The target was a DUF5678 domain-containing protein from Fibrobacterota.

Target sequence: MAYLGIGYTGEDSAFLRRITEENEAWLKGDRVPRFFGDRFLVLYDSNTAREFAEKCRARAPRDAIVVYPMEQALHMRPFWCE

Starting antibody Fv, numbered sequentially along each chain: VH: QVQLQQSGAELVKPGASVKLSCKASGYNFEDSSMNWVRQRPEQGLEWIGWIIPMVDIPQYNEKFKGKATLTTDTSSSTAYMQLSRLTSEDSAVYFCARSDLKTMDTYWGQGTLVTVSA VL: DIVMTQSPATLSVTPGDRVSLSCRASQSINTYLHWYQQKSHESPRLLIKYASRLFSGIPSRFSGSGSGSDFTLSINSVEPEDVGVYYCQNLLRFPLTFGAGTKLELK

Predicted structure:
Amino acid sequence: MAYLGIGYTGEDSAFLRRITEENEAWLKGDRVPRFFGDRFLVLYDSNTAREFAEKCRARAPRDAIVVYPMEQALHMRPFWCE
Amino acid sequence: QVQLQQSGAELVKPGASVKLSCKASGYNFEDSSMNWVRQRPEQGLEWIGWIIPMVDIPQYNEKFKGKATLTTDTSSSTAYMQLSRLTSEDSAVYFCARSDLKTMDTYWGQGTLVTVSA
Amino acid sequence: DIVMTQSPATLSVTPGDRVSLSCRASQSINTYLHWYQQKSHESPRLLIKYASRLFSGIPSRFSGSGSGSDFTLSINSVEPEDVGVYYCQNLLRFPLTFGAGTKLELK
């Protein structure tokens, strides 16, 4: 079940990948984010989305993080993948 | 049934801040976004931003960054918008509107009138 | 920002008329567009989701069409209670901008 897309607009283009790598112990199986480039990923359930967003908020200003409902997120891929 | 109850009218002086509330019922508060929309007298609708309570992440219209701050209190199913450094140009009705994250079914609150006068 | 341009600004009609309201996006938004109706002194209400999907509880005389950048809201037989302002909203790209509205009035 696709749930949310998360984009990152800050200076560190590796930010989302670093968060994912640091949390791979619980981001496994059907919780693994699907990346579209370095700055955009999709999460598939609400518990994963909440936990991932919490990790992001701890390290970045909220205005550097963009969240989309899943249906819109898939159509935003071209604008984030460059 | 989805219901959004907004706080009462506000009369404030220039330079002040105000915090508006939008209390939700009839749906899972965390499975939706809460939008805020401004309507100035005799004018159309302006999207201020939204916040997704499940992840506690807002998205702002750039026009309103620094002016509006969106927060939620999940335990009371309430969304808040604080408006800062008010001027007469901020006098308007402010709506909250809930959109379901999957269906985008959207329901609106009754609006809160904010009047900024010297 | 995506600019949503609605025309005409005002549309005067007689009950029973078939009317069409136009909304044009400055960039493609696929079908990610909602239509709203706002009657005098009321909150907006959702009419059409995703350009063409009639929202639950909305009379079937309302319909929507279009994709990409050109969208139309149609009322196949206007009734007196349809008086109000109609807004389209971009749902694809932030900010989720509205058009300026089309005022529907009887005359």

All structures and binding changes were computed rather than measured, and reflect how a structure prediction model judged each variant's interface.

The first mutant, heavy Ser33Thr with light Tyr32Leu/Tyr50Arg, had a much higher predicted affinity than the starting design and became the baseline. Light Tyr50 had hydrogen-bonded to target Glu71, whereas arginine lay against that glutamate and formed a salt bridge. Light Leu32 gave up the tyrosine's hydrogen bonds but still rested on target His75, and heavy Thr33 just reached target Pro69. Nearby, light Leu92 gained a backbone hydrogen bond to target Gln72. The new charge pair plausibly helped, although no mutation was tested alone.

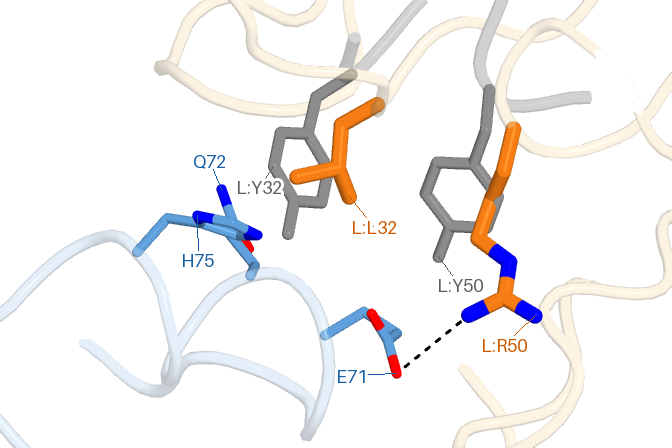
Light Tyr32Leu/Tyr50Arg beside target Glu71, Gln72 and His75, with old side chains gray, new ones orange and target residues blue. Each close-up shows one of several predicted models, with close polar atoms joined by dashes; a bond that most other predictions lack is treated as absent in the text.

Heavy Met54Trp/Asp56Thr/Leu101Pro lowered predicted affinity sharply and was discarded. In the baseline, heavy Met54 lay against target Tyr3, Ser46 and Arg50, heavy Asp56 formed a salt bridge with target Arg62, and heavy Leu101 touched target Tyr3 and Pro69. The mutant could not be placed reliably, so crowding by tryptophan, loss of the charge and a backbone constrained by proline remained only possible causes.

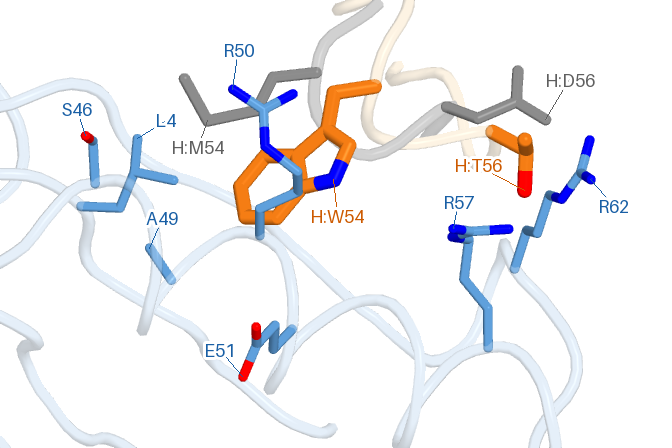
Heavy Met54Trp/Asp56Thr overlaid on the baseline pose, near target Ser46, Arg50, Arg57 and Arg62.

With heavy Thr33Arg/Val55Glu/Lys102Arg, predicted affinity was far lower, and the baseline stood. Heavy Val55 had fitted against target Ala53 and Val67, while heavy Lys102 leaned on target Tyr3. No dependable pose emerged, but a glutamate in place of the valine would probably have had to shed water beside nonpolar side chains, which is costly for a charged group.

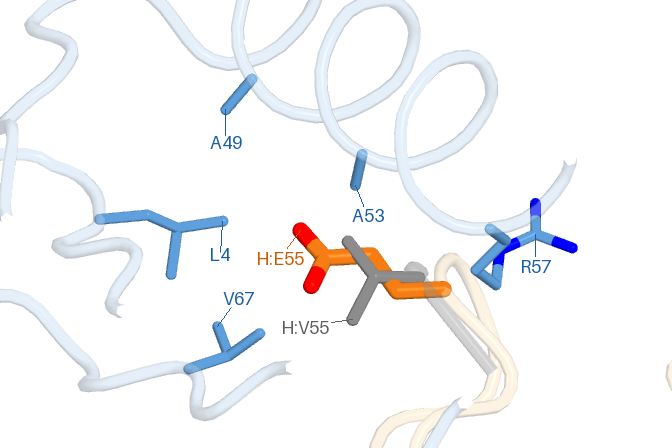
Heavy Val55Glu overlaid on the baseline pose, near target Ala53, Arg57 and Val67.

Heavy Val55Tyr/Pro58Asp/Lys102Val also gave a much lower predicted affinity and was dropped. Besides the valine and lysine, it replaced the proline that rested against target Arg62. The model settled on no clear arrangement. A tyrosine ring may have been too large for the space beside target Ala53 and Val67.

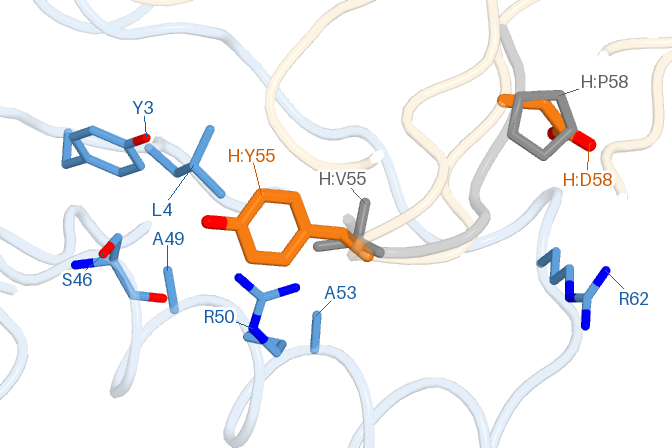
Heavy Val55Tyr/Pro58Asp overlaid on the baseline pose, near target Ala49, Arg50, Ala53 and Arg62.

Combining heavy Asp31Ser with light Leu92Phe/Leu96Val left predicted affinity far below the baseline. Light Phe92 still touched target His75 but lacked the leucine's contact with target Met76 and its backbone hydrogen bond to target Gln72. Heavy Ser31 and light Val96 lost faint contacts with target Tyr3 and Gln72, respectively. A new salt bridge between heavy Asp56 and target Arg57 apparently did not compensate.

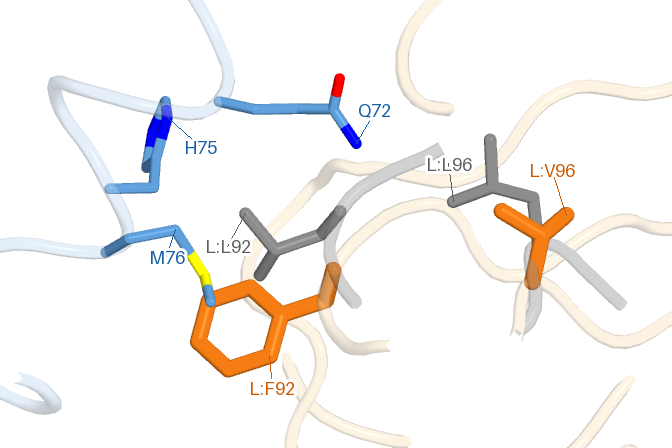
Light Leu92Phe/Leu96Val beside target Gln72, His75 and Met76.

The mutant carrying heavy Ile57Leu/Lys102Ala and light Leu92Tyr was predicted to have much lower affinity and was set aside. Heavy Leu57 kept target Arg57 and Val67 but lost Ile65, and heavy Ala102 no longer lay on target Tyr3. Light Tyr92 met target Met76 and Phe79, giving up Gln72 and His75. Both aromatic replacements of light Leu92 thus coincided with loss of its backbone hydrogen bond, suggesting that a ring fitted less well there.

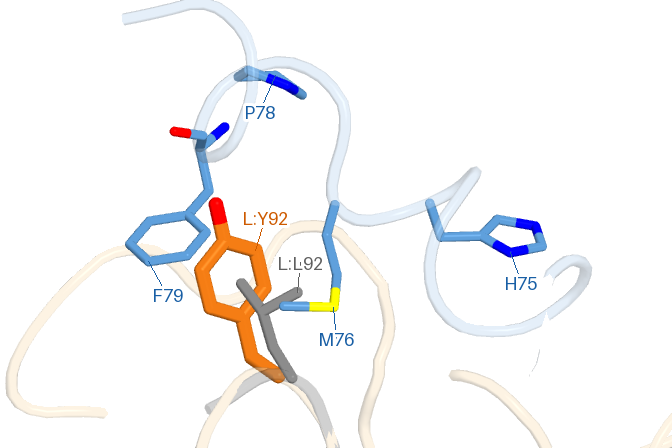
Light Leu92Tyr near target His75, Met76 and Phe79, with the baseline binder overlaid on the mutant pose.

Light Asn30Ser/Leu32Ala/Arg50Asn brought a steep fall in predicted affinity, leaving the baseline unchanged. Light Asn30 and Leu32 had both lain against target His75, the asparagine also hydrogen-bonding to it. Serine only grazed the histidine, alanine made no lasting contact, and light Asn50 lost the salt bridge to target Glu71. The shorter side chains seemed unable to reach this helix.

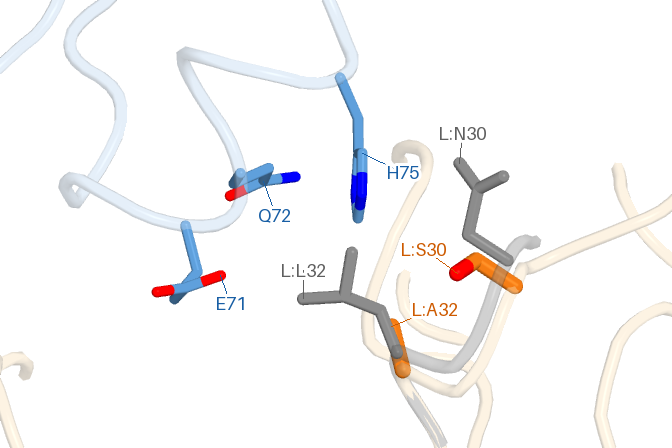
Light Asn30Ser/Leu32Ala beside target Glu71, Gln72 and His75.

Heavy Ser99Thr/Thr103Ser/Met104Ala raised predicted affinity, and these mutations joined the baseline. All lay in the third heavy-chain binding loop. Heavy positions 99 and 103 had no persistent contact with the target before or after, and heavy Ala104 lost the methionine's contact with target Glu71. The contacts therefore did not explain the gain, though an indirect effect on loop shape was possible.

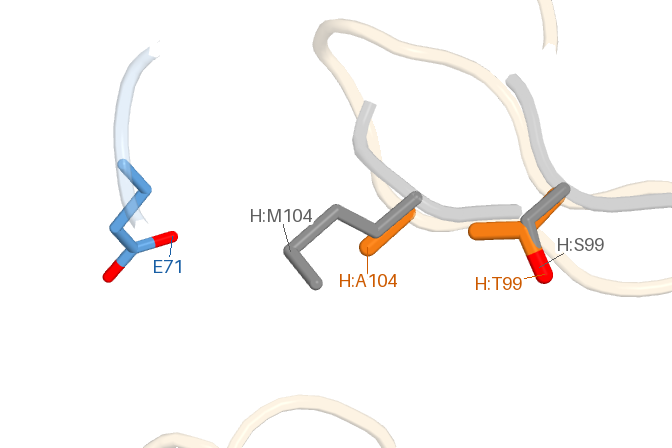
Heavy Ser99Thr/Met104Ala, shown with target Glu71.

Heavy Val55Met/Pro58Asp with light Phe94Val had a far lower predicted affinity than the new baseline and was not kept. The antibody took up a different pose. Heavy position 55 moved from target Ala53 and Val67 to Leu74, and heavy Asp58 made no lasting contact where proline had met target Arg62. Light Phe94 had covered target Val66 and Tyr68, but valine merely brushed Gln72. Both chains may have lost the fit that held them on the target's strand.

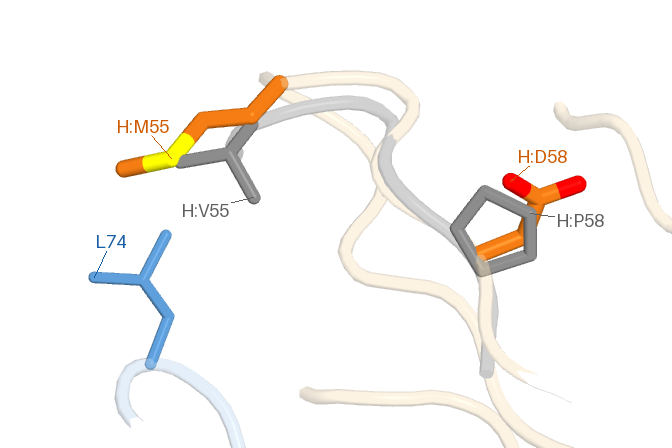
Heavy Val55Met/Pro58Asp shown with target Leu74, with the baseline binder overlaid on the mutant pose.

For light Leu32Tyr/Arg50Tyr/Leu96Tyr, which included a return to both original tyrosines, predicted affinity was much lower, and the baseline was retained. The mutant's tyrosines hydrogen-bonded to target Glu71, Gln72 and His75, but the salt bridge to Glu71 disappeared. Elsewhere, heavy Met54 and Leu101 lost contact with target Tyr3. The added hydrogen bonds appeared to be worth less than the charge pair and packing that were lost.

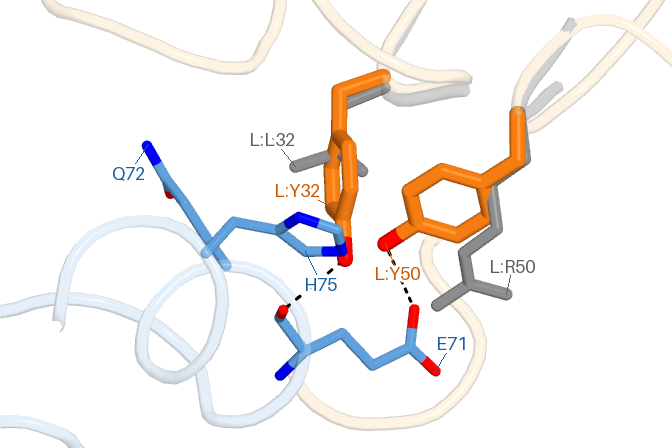
Light Leu32Tyr/Arg50Tyr beside target Glu71, Gln72 and His75.

When heavy Thr33Arg was paired with light Leu32Ile/Arg93Lys, predicted affinity dropped far below the baseline. In the altered pose, heavy Arg33 hydrogen-bonded to the backbone of target His75. Light position 32 left target Glu71, Gln72 and His75 for Phe79 and Trp80, while light position 93 left target Met76 and Phe79 for Val66. A long, charged side chain may not have fitted where threonine had skimmed target Pro69.

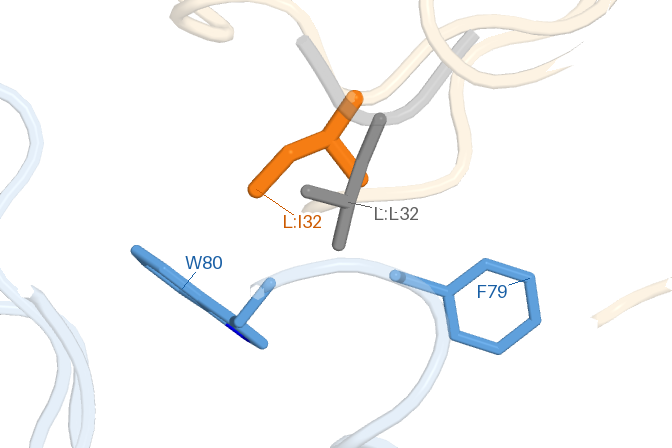
Light Leu32Ile near target Phe79 and Trp80, with the baseline binder overlaid on the mutant pose.

Heavy Asp56Gln/Ile57Glu with light Leu32Pro was much lower in predicted affinity and was discarded. It removed the charge that paired with target Arg62, put a carboxylate where isoleucine had lain on target Ile65 and Val67, and replaced the leucine facing target His75 with proline. Any of these could have been costly, but the model offered no reliable structure to distinguish them.

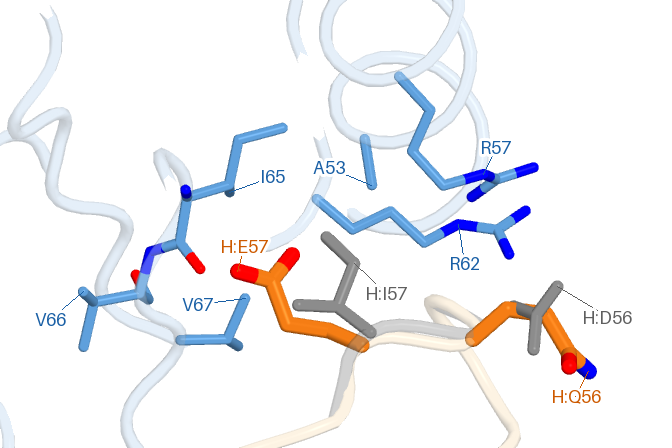
Heavy Asp56Gln/Ile57Glu overlaid on the baseline pose, near target Arg57, Arg62, Ile65 and Val67.

Heavy Trp50Arg/Val55Ile together with light Phe94Met greatly lowered predicted affinity, so the baseline stayed. The antibody again sat differently. Heavy Trp50 had rested on target Pro69, whereas arginine engaged His75. Heavy Ile55 only grazed target Glu71 and Leu74, and light Met94 lay on target Gln72 instead of Val66 and Tyr68. The two aromatic rings had probably helped to seat the antibody on the nonpolar strand.

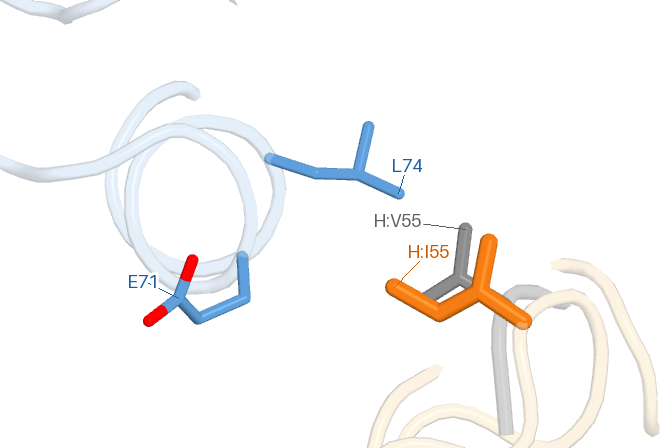
Heavy Val55Ile near target Glu71 and Leu74, with the baseline binder overlaid on the mutant pose.

With heavy Thr33Lys and light Arg50Ser/Leu91Thr, predicted affinity was far lower than the baseline's. The pose shifted, carrying heavy position 33 from target Pro69 toward Pro78 and Phe79. Light Ser50 could not form the salt bridge to target Glu71, light Thr91 lost a marginal contact with target Gln72, and heavy Met54 and Leu101 came away from target Tyr3. Every replacement of light Arg50 had accompanied a large loss, consistent with a role for its charge.

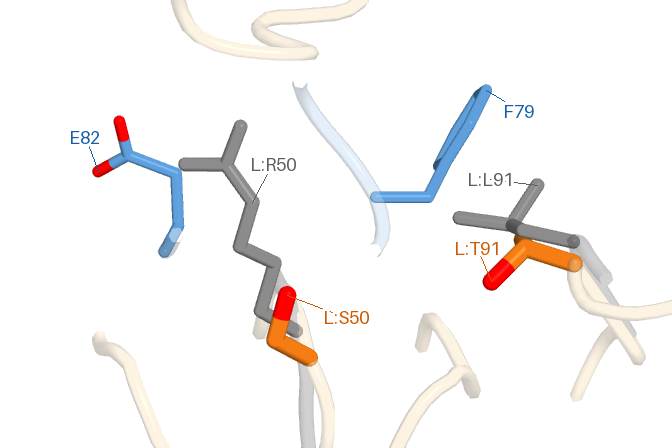
Light Arg50Ser/Leu91Thr shown with target Phe79 and Glu82, with the baseline binder overlaid on the mutant pose.

Heavy Val55Thr with light Leu91Phe/Leu96Val gave a much lower predicted affinity and was set aside. Threonine, similar in shape to valine, kept the same contacts, and light Phe91 brushed target Gln72 as leucine had. Light Val96 lost its faint contact with that glutamine, and light Leu92 lost target Met76. These modest changes did not fully explain the fall, although a hydroxyl beside target Ala53 and Val67 may have been unfavorable.

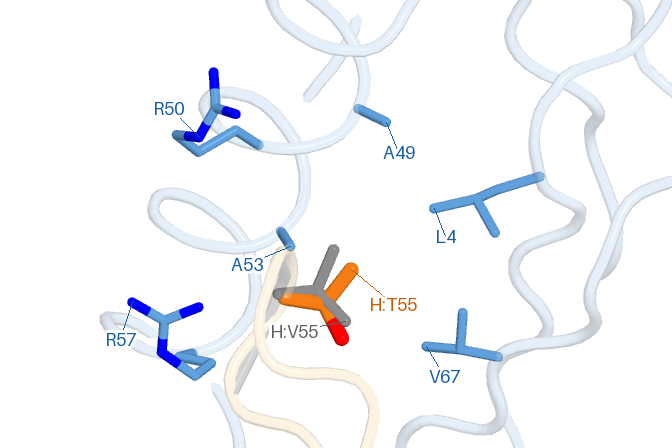
Heavy Val55Thr beside target Ala53, Arg57 and Val67.

The mutations heavy Ile52Leu/Asp56Glu/Ile57Val lowered predicted affinity sharply and were not carried forward. Both isoleucines had touched target Val67, but in the new pose heavy Leu52 met target Leu74 and His75, and heavy Val57 met target Glu71. Heavy Glu56 kept the negative charge yet lost the salt bridge to target Arg62. Since each mutation preserved chemical character, this loop seemed to depend on side-chain length and branching as well.

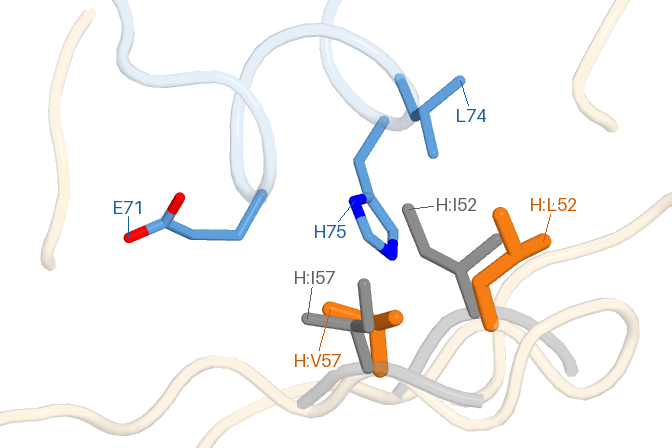
Heavy Ile52Leu/Ile57Val near target Glu71, Leu74 and His75, with the baseline binder overlaid on the mutant pose.

For heavy Thr33Ala/Asp56Glu with light Asn30Asp, predicted affinity was much lower, and the baseline stood. The mutations shortened the side chain near target Pro69, lengthened the partner of target Arg62 and placed a charge beside target His75. The pose was too uncertain to reveal a cause, though glutamate may again have been a poor geometric substitute for heavy Asp56.

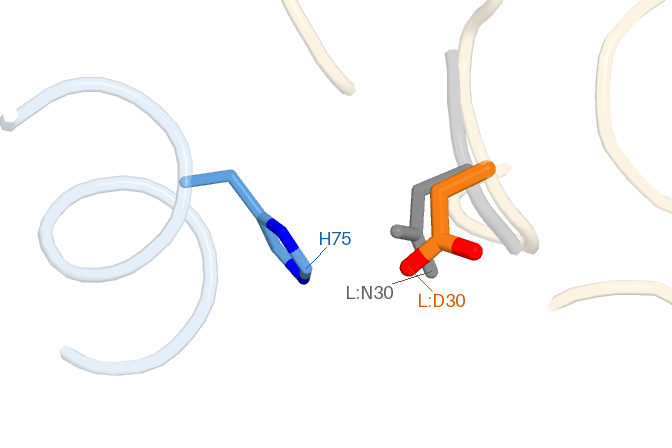
Light Asn30Asp overlaid on the baseline pose, near target His75.

The best design carried heavy Ser33Thr/Ser99Thr/Thr103Ser/Met104Ala and light Tyr32Leu/Tyr50Arg. Its predicted affinity was much higher than that of the starting antibody, and its interface was modelled with confidence.

Final sequence: VH: QVQLQQSGAELVKPGASVKLSCKASGYNFEDSTMNWVRQRPEQGLEWIGWIIPMVDIPQYNEKFKGKATLTTDTSSSTAYMQLSRLTSEDSAVYFCARTDLKSADTYWGQGTLVTVSA VL: DIVMTQSPATLSVTPGDRVSLSCRASQSINTLLHWYQQKSHESPRLLIKRASRLFSGIPSRFSGSGSGSDFTLSINSVEPEDVGVYYCQNLLRFPLTFGAGTKLELK

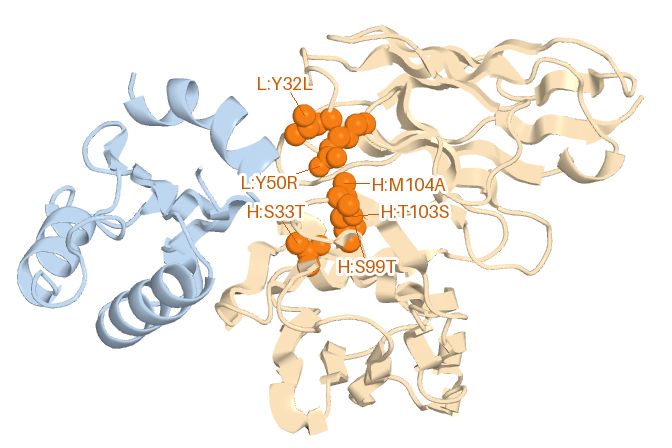
The final complex, with the target pale blue, the binder pale orange and the side chains that differ from the start as orange spheres.

The predictions favored a binder with closely fitting nonpolar side chains along the target strand from Ile65 to Pro69. Heavy Ile52, Val55 and Ile57 surrounded target Val67, heavy Trp50 and Leu101 met target Pro69, and light Phe94 covered target Val66 and Tyr68, while heavy Met54 and Leu101 also lay on target Tyr3. Around this patch they favored complementary charges: heavy Glu30 for target Arg50, heavy Asp56 for target Arg62, and light Arg50 for target Glu71. On the target helix bearing Gln72, His75 and Met76, they favored leucines at light positions 32 and 92, flanked by light Asn30 and Arg93.

Because mutations always came in groups, preferences at single positions remained inferences. With that caution, the predictions argued against larger or polar residues at heavy 55, long basic residues at heavy 33, aromatic rings at light 32 or 92, and removal of the ring at light 94. They also disfavored losing the positive charge at light 50 or replacing heavy Asp56, even with glutamate.